Q: The target is the bacterial ribonuclease VapC, with this sequence: MISLDTTFLIDLQREMAGTGVGPASRWLTENEEDCGVCAICLGELAEGLPQPDHPVLDYLLQRFVLLPVDRSVALSYGKLVRLLRSRGKLIGTNDLWIAATALAHGIPLLTRNLEELRQVPGLRVMTY

The starting minibinder has this sequence: GKPMTRAEKDKAGRLSDRVELAEHLWTNAVVADAPDDTQEDLREVFERARGRLLRHLRRTAAR

Computed backbone of the complex, before any changes:
Amino acid sequence: MISLDTTFLIDLQREMAGTGVGPASRWLTENEEDCGVCAICLGELAEGLPQPDHPVLDYLLQRFVLLPVDRSVALSYGKLVRLLRSRGKLIGTNDLWIAATALAHGIPLLTRNLEELRQVPGLRVMTY
Amino acid sequence: GKPMTRAEKDKAGRLSDRVELAEHLWTNAVVADAPDDTQEDLREVFERARGRLLRHLRRTAAR
């Protein structure tokens, strides 16, 4: 399984609505792995949609696995914050939750934010 | 062969969704009269996606 970040979901939505080829849809068509969507990423996507019942939400939830913030994710987040604080690293709160979700599931994160997310110990980072 | 497992059915569904998306991208490029290189690239993407689905279906049928 591969966890999809917010930027990927935004790119995919735009590419599906448009008439052109894009890197997110191209990556998805060539990927055989199951994909997960972190609850925080779903929320960030929904914030930017023109309406709360936008069809892309049904598309994603029918095809991708929703990764909720449960006890395991919450504890992974706490461990990650302590570790990064001890190293003096600053990563945005939402990005930390997204990383913690991927870590708790033991899966890579697909993102274009390589510079920041490669600072997260143990996180496998992929790009598109 | 044996009936498909849940995992095999799930993978078939995923691969089918990938084919559908690839066909959509290629069709849109043709309708939009995209450059020949882009149309050919997308045709190849579609053929690869279709090949993965067919290979999976053949493998599960032979089991």
């Amino acid at each position: 399984m591969i966890s999809l970040d917010t930027t990927f979901l935004i790119d995919l939505q735009r590419e599906m609505a448009g008439t052109g080829v894009g890197p997110a849809s191209r990556w998805l068509t060539e990927n055989e792995e199951d994909c997960g969507v972190c609850a925080i990423c779903l929320g960030e996507l929904a914030e930017g949609l023109p309406q709360p019942d936008h069809p892309v939400l049904d598309y994603l939830l029918q095809r991708f696995v929703l990764l909720p913030v449960d006890r395991s994710v919450a504890l992974s987040y706490g461990k990650l914050v302590r570790l990064l604080r001890s190293r003096g690293k600053l990563i945005g709160t939402n990005d930390l939750w997204i990383a913690a979700t991927a870590l708790a599931h033991g899966i890579p994160l697909l993102t274009r934010n390589l510079e920041e997310l490669r600072q997260v110990p143990g996180l496998r980072v992929m790009t598109y | 062969g044996k009936p498909m497992t849940r995992a095999e059915k799930d993978k078939a569904g995923r691969l089918s969704d990938r084919v559908e998306l690839a066909e959509h991208l290629w069709t849109n490029a043709v309708v939009a009269d995209a450059p020949d290189d882009t149309q050919e690239d997308l045709r190849e993407v579609f053929e690869r996606a279709r090949g993965r689905l067919l290979r999976h279906l053949r493998r599960t049928a032979a089991r």

A: All structures and binding effects discussed here are computed, not measured in a laboratory.

Q: What do R48G and R52N do together in the binder's second helix?

A: Arg48 forms a salt bridge with the target's Glu30, while Arg52 hydrogen-bonds to the target's Thr29 backbone and rests against Glu30 and Glu32. The pair is predicted to impair binding severely. No reliable bound arrangement emerges, perhaps because two long, positive side chains disappear from an acidic patch.

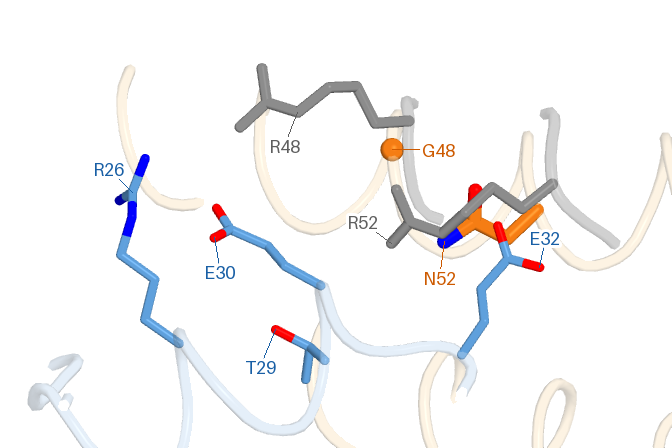
R52N and R48G near Arg26, Thr29, Glu30 and Glu32, with old side chains gray, new ones orange and target residues blue. Each close-up shows one of several predicted models, with close polar atoms joined by dashes; the text goes by what most predictions agree on, which may be fewer bonds.

Q: What about L15Q and A49G, again from the starting design?

A: Leu15, in the first helix, lies against the target's Glu32, and Ala49, in the second, grazes its Thr29. The modelled interaction gets far weaker, leaving the binder's placement uncertain. Glutamine may pack less well, or glycine may loosen the helix.

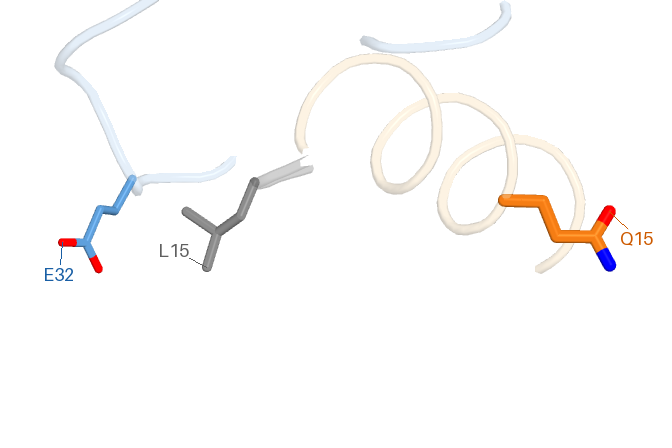
L15Q beside the target's Glu32, with the variant overlaid on the earlier design's pose.

Q: How do D10N and E44Q fare?

A: Asp10 in the first helix and Glu44 in the second have no lasting target contact. This design is predicted to improve binding and becomes the running best. Neither new residue engages the target, but binder Glu20 gains a salt bridge to target Arg63, and binder His24 a hydrogen bond to the target's Met16 backbone. Removing negative charge may suit this acidic site.

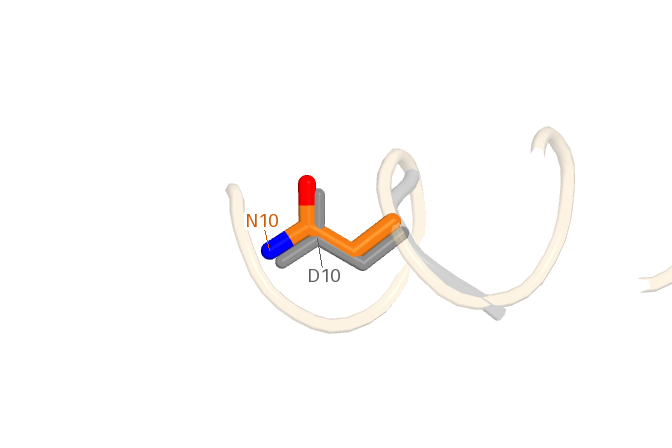
D10N, with no target residue close enough to draw.

Q: With those carried forward, what follows from L21F and R48Q?

A: Leu21, in the first helix, nestles among the target's Met16, Ser25, Leu28 and Thr29. Binder Arg48 pairs with target Glu30, close to the similarly charged Arg26. Predicted binding suffers greatly, and no dependable complex forms. Phenylalanine may be too bulky, the salt bridge may be missed, or both.

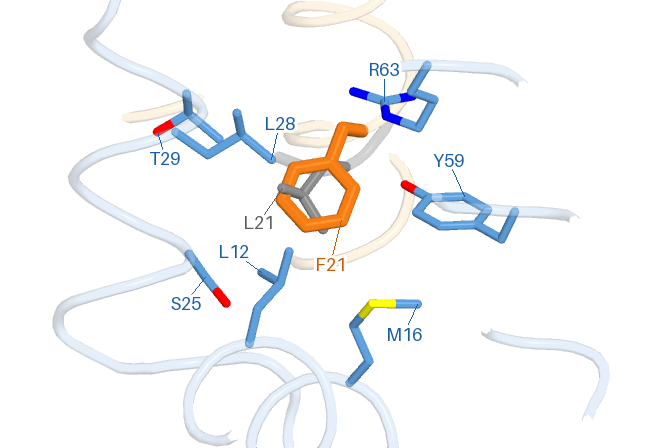
L21F among target residues including Met16, Ser25, Leu28 and Thr29.

Q: And D41E alone?

A: Asp41, in the second helix, makes a salt bridge with the target's Arg26. The modelled interaction stays about the same, so the change is not kept. Glutamate makes the same bridge, suggesting that either length serves.

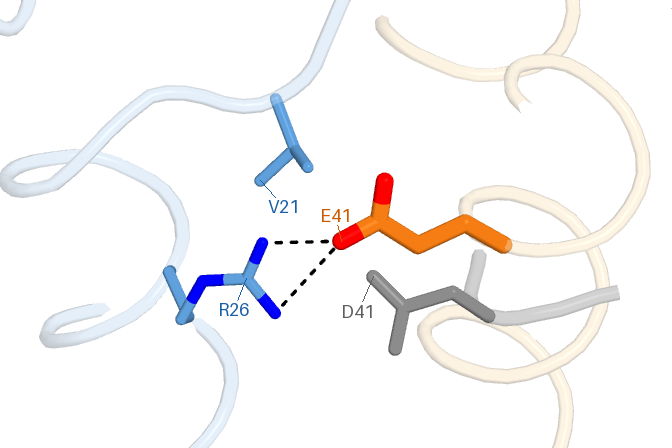
D41E near the target's Val21 and Arg26.

Q: What does T60V do?

A: Thr60, late in the second helix, makes no consistent contact with the target. Predicted binding is essentially unchanged, and threonine stays. Valine also remains outside the interface, which probably explains the result.

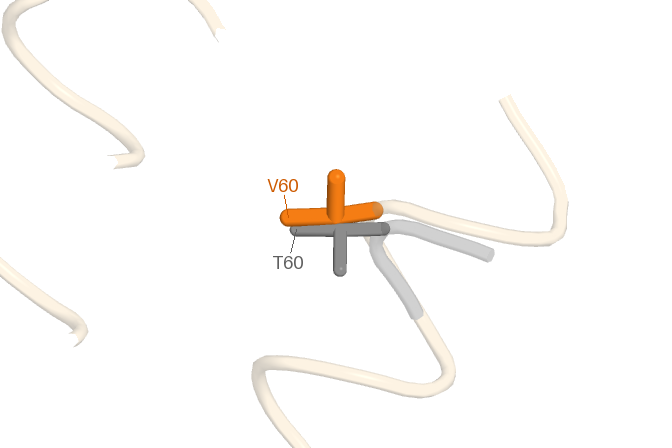
T60V, with no target residue within drawing range.

Q: What happens with R52Q by itself?

A: Arg52 bonds to the target's Thr29 backbone and lies along Glu30 and Glu32, here also forming a salt bridge with Glu30. The modelled interaction becomes much weaker. The binder finds no clear placement, suggesting that a shorter, neutral, polar side chain cannot replace arginine's combination of packing, charge and hydrogen bonding.

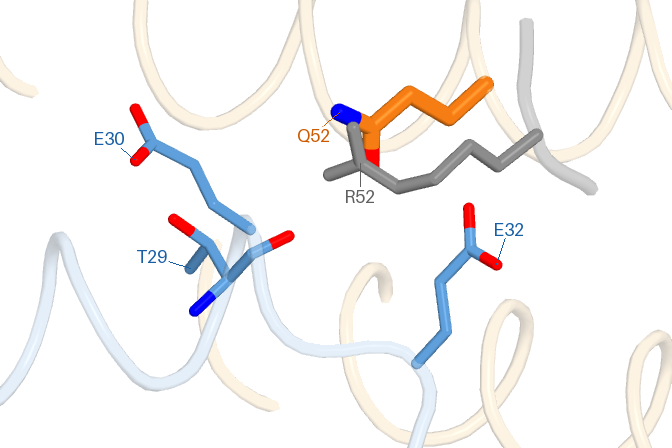
R52Q beside the target's Thr29, Glu30 and Glu32.

Q: How about K11L and W26L in the first helix?

A: Lys11 forms a salt bridge with the target's Glu32, while binder Trp26 has no regular target partner. The modelled interaction gets stronger, and both changes join the running best. Leu11 only brushes Glu32, and Leu26 stays off the target. Binder His24 now leans on target Met16, binder Asn28 bonds to that residue's backbone, and target Thr29 gains packing from binder Val45 while losing it from Ala22. The binder may settle differently, though neither change can be credited alone.

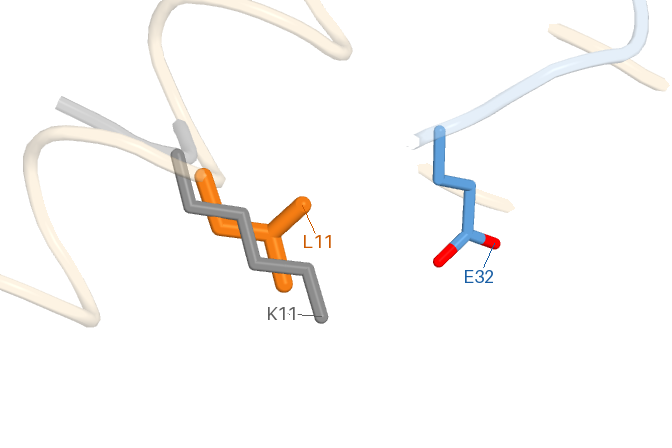
K11L next to the target's Glu32.

Q: On that background, what do R48K and R52Q give?

A: Arg48 still pairs with the target's Glu30, and Arg52 meets its Thr29, Glu30 and Glu32. The changes are predicted to impair binding greatly, with no trustworthy arrangement of the complex. R52Q alone did likewise, so this reveals little about lysine at position 48.

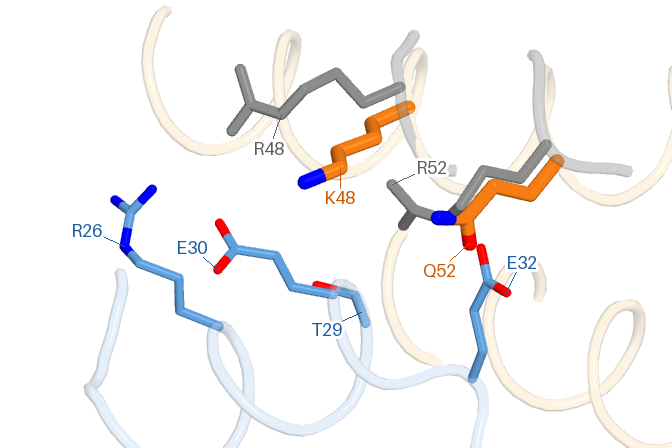
R52Q and R48K near the target's Arg26, Thr29, Glu30 and Glu32.

Q: And L15V with L25E, both in the first helix?

A: Leu15 rests on the target's Glu32, while Leu25 skims its Glu15, Met16, Gly20, Val21 and Ser25. A far weaker modelled interaction results, without a well-defined binding position. Glutamate may be poorly tolerated among nonpolar groups and near another acid, and valine is shorter and less suited to helices than leucine.

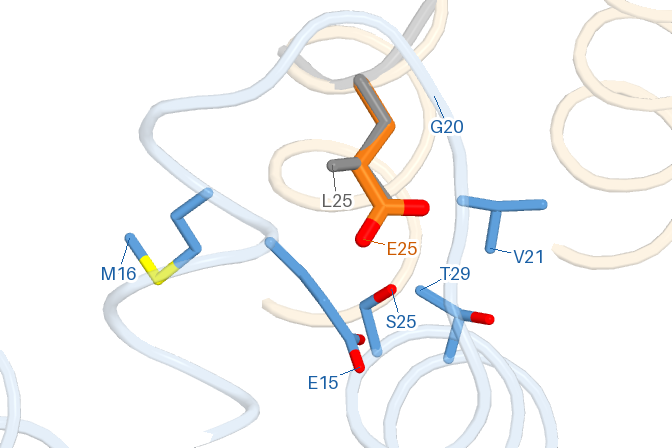
L25E overlaid on the earlier design's pose, near target residues including Glu15, Met16, Val21 and Ser25.

Q: What comes of A22H and A29L?

A: These first-helix alanines lightly touch the target's Thr29 and Thr19, respectively. Replacing them is predicted to impair binding sharply. No convincing complex appears, possibly because larger side chains prevent the helix from approaching closely.

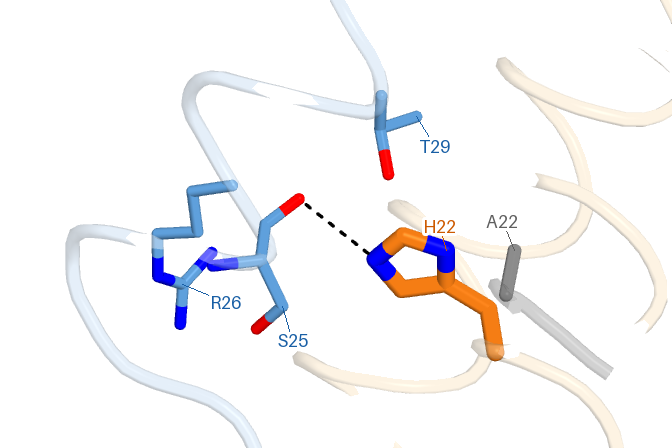
A22H near the target's Ser25, Arg26 and Thr29.

Q: What about D17W and A34N?

A: Asp17, in the first helix, lies against the target's Arg63 and forms a salt bridge with it. Ala34, in the binder's loop, grazes target Thr19. The modelled interaction gets weaker. Trp17 contacts the target's Leu28, Tyr59, Arg63 and Phe64 and hydrogen-bonds to Tyr59, while Asn34 has no steady partner. Other contacts shift: binder Arg14 gains a bridge to target Asp34, but binder Glu20 and Asn28 lose their bonds to target Arg63 and Met16. Such losses may outweigh the gains.

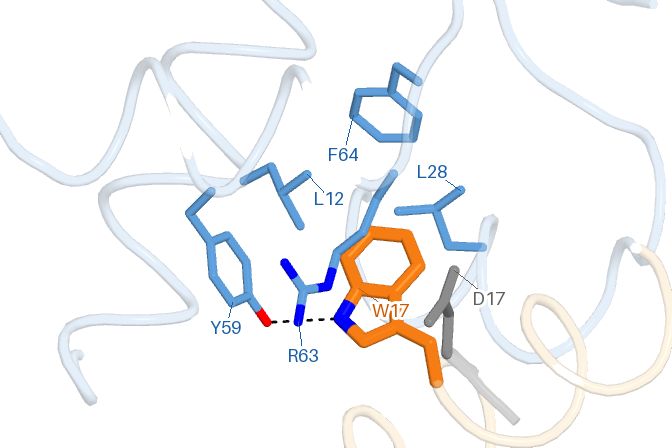
D17W among the target's Leu12, Leu28, Tyr59, Arg63 and Phe64.

Q: How does L42A fare?

A: Leu42, in the second helix, presses against Gly20 and Val21 in a target loop. The change is predicted to improve binding greatly and enters the running best. Ala42 scarcely reaches Val21, but the binder's Leu25 and Val45 now pack against it. The smaller side chain probably lets the loop settle closer to both helices.

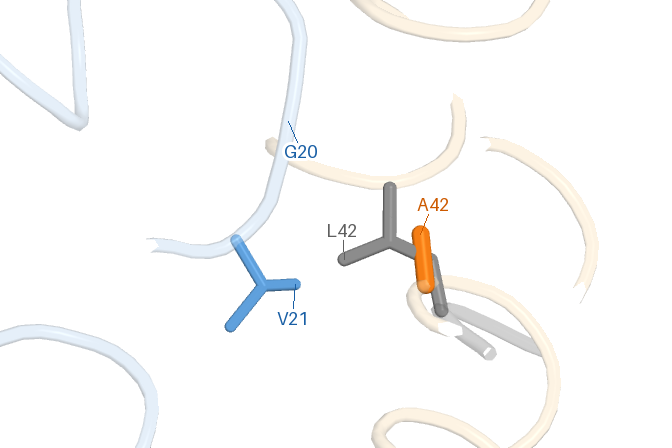
L42A beside the target's Gly20 and Val21.

Q: From there, what do R14S and N28G do in the first helix?

A: Arg14 bonds to the target's Glu32 backbone and lies along Glu33 and Asp34. Asn28 bonds to the target backbone at Met16 and Gly18. The modelled interaction gets much weaker. Ser14 hydrogen-bonds to Asp34 instead, and Gly28 merely brushes target Thr19. Losing backbone bonds in both places is a likely cause, and glycine may also destabilize the helix.

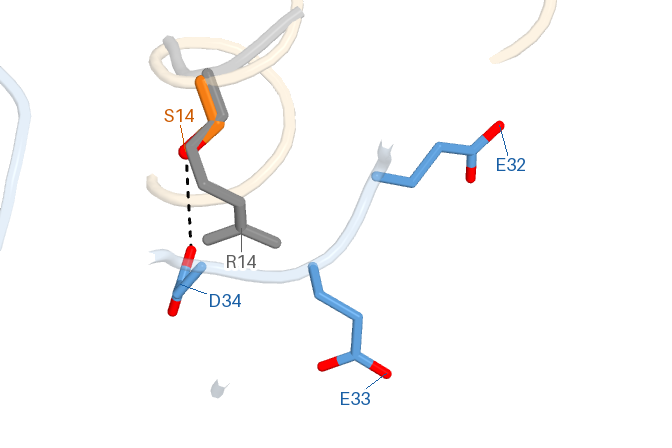
R14S near the target's Glu32, Glu33 and Asp34.

Q: And E20R?

A: Glu20, in the first helix, has a salt bridge to the target's Arg63. Predicted binding hardly moves, and the running best stands. Arg20 puts a positive charge near Arg63, so the contacts do not explain this tolerance.

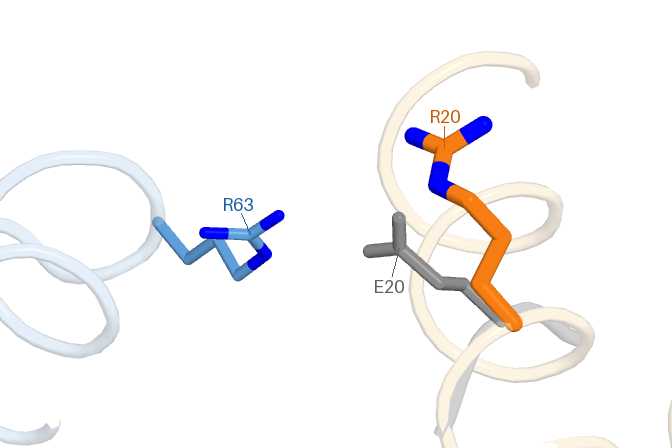
E20R beside the target's Arg63.

Q: What is the effect of L26Y?

A: Binder Leu26 has no stable contact with the target. The modelled interaction holds about level, so leucine stays. Tyrosine finds no partner either, probably because this position lies outside the interface.

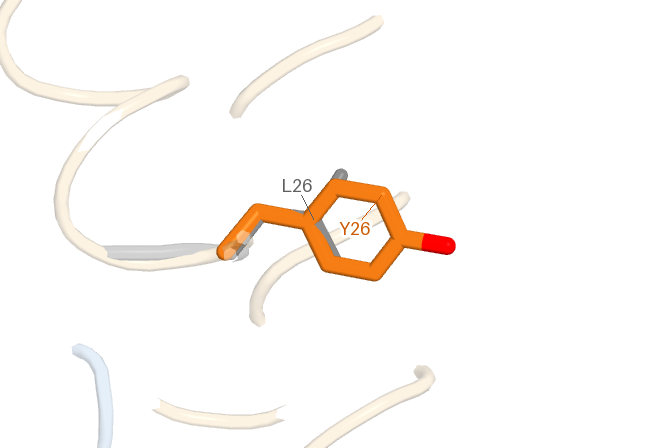
L26Y, with no target residue near enough to show.

Q: What happens with L11K and D17F?

A: Leu11 just reaches the target's Glu32, and Asp17 pairs with its Arg63. The design is predicted to leave binding much as it was and is not kept. Lys11 restores the bridge to Glu32, while Phe17 trades its position's bridge for packing against the target's Leu28, Tyr59, Arg63 and Phe64. The effects may each be small or may cancel.

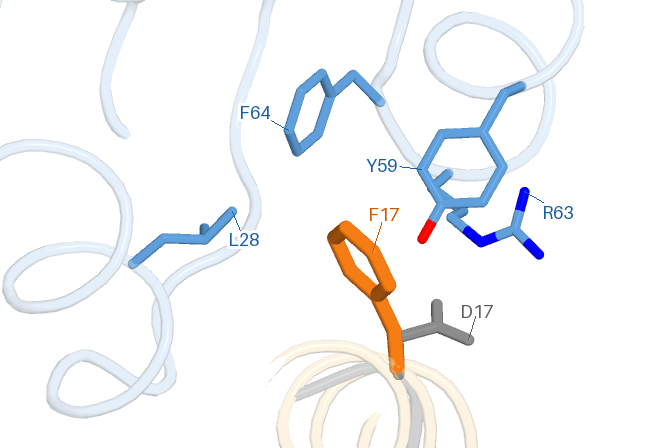
D17F among the target's Leu28, Tyr59, Arg63 and Phe64.

Q: How about V45N?

A: Val45, in the second helix, sits against the target's Val21 and Thr29. There is little difference in predicted binding, and valine remains. Asn45 keeps the Val21 contact and hydrogen-bonds to Thr29, which may compensate for lost packing.

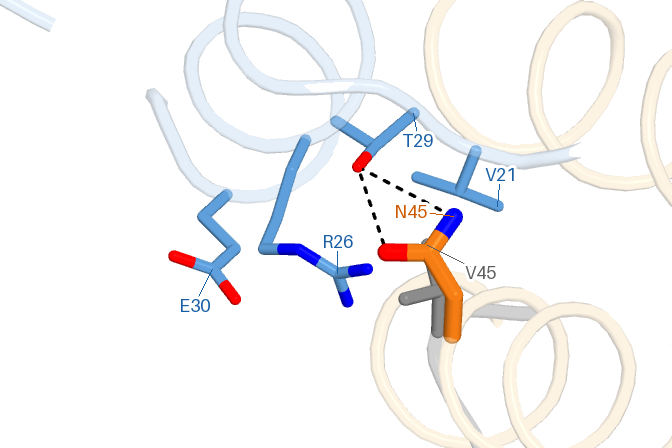
V45N near the target's Val21, Arg26, Thr29 and Glu30.

Q: What do D41E and R52M give together?

A: Asp41 pairs with the target's Arg26, while Arg52 bonds to its Thr29 backbone and rests on Glu30 and Glu32. These changes are predicted to impair binding. Glu41 keeps the bridge and adds contact with target Val21, whereas Met52 retains the packing but loses the hydrogen bond. Since D41E alone made little difference earlier, R52M is the likelier cause.

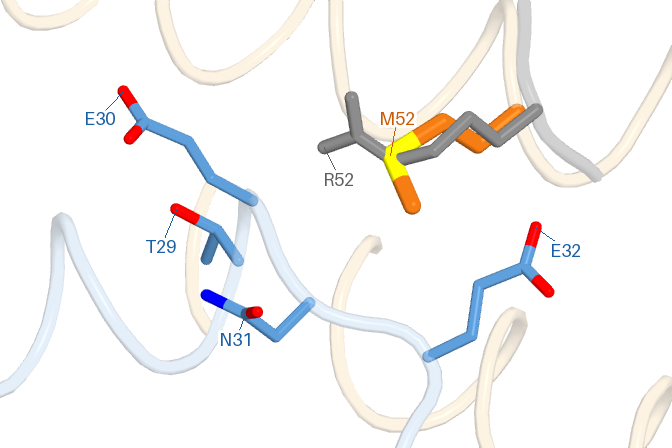
R52M beside the target's Thr29, Glu30, Asn31 and Glu32.

Q: Which design comes out best overall?

A: It carries D10N, K11L, W26L, L42A and E44Q. Its interface is confidently predicted, and its modelled interaction is far stronger than the starting design's. Its sequence is: GKPMTRAEKNLAGRLSDRVELAEHLLTNAVVADAPDDTQEDARQVFERARGRLLRHLRRTAAR

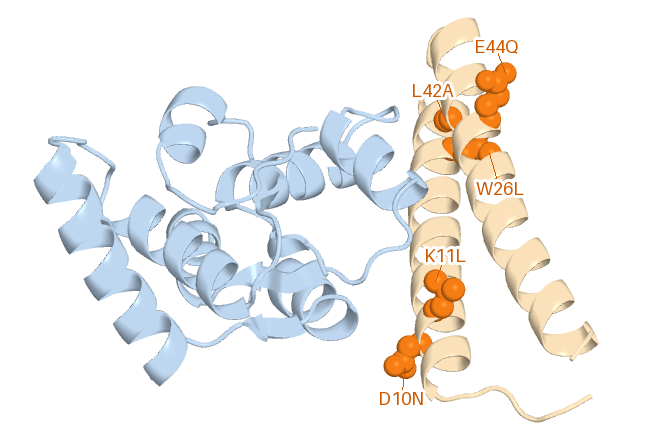
The whole final complex, with the target pale blue, the binder pale orange and side chains that differ from the start as orange spheres.

Q: What does this target want from a binder?

A: The predictions favor side chains that hydrogen-bond to the target's backbone. The binder's Arg14, Arg18 and Arg52 do this along the target stretch from Leu28 to Glu33, while binder His24 and Asn28 do so around target Met16. The evidence is clearest for Arg52, and Arg18 and His24 are never varied.

In the middle, the models favor moderate nonpolar side chains at binder Leu21 and Leu25, with a small Ala42 apparently making room for target Val21. Position 45 accepts valine or asparagine. Around these, binder Leu15 lies on target Glu32, either acid at position 41 pairs with target Arg26, and binder Arg48 pairs with target Glu30. The salt bridges from positions 11 and 20 appear dispensable, and removing the acids at 10 and 44 together is favored.

The predictions argue against replacing Arg52 or restoring leucine at 42. Less certainly, because the changes come in pairs, they also discourage extra bulk at binder positions 21, 22 and 29, an acid at 25, and giving up Arg14, Leu15, Asn28 or Arg48.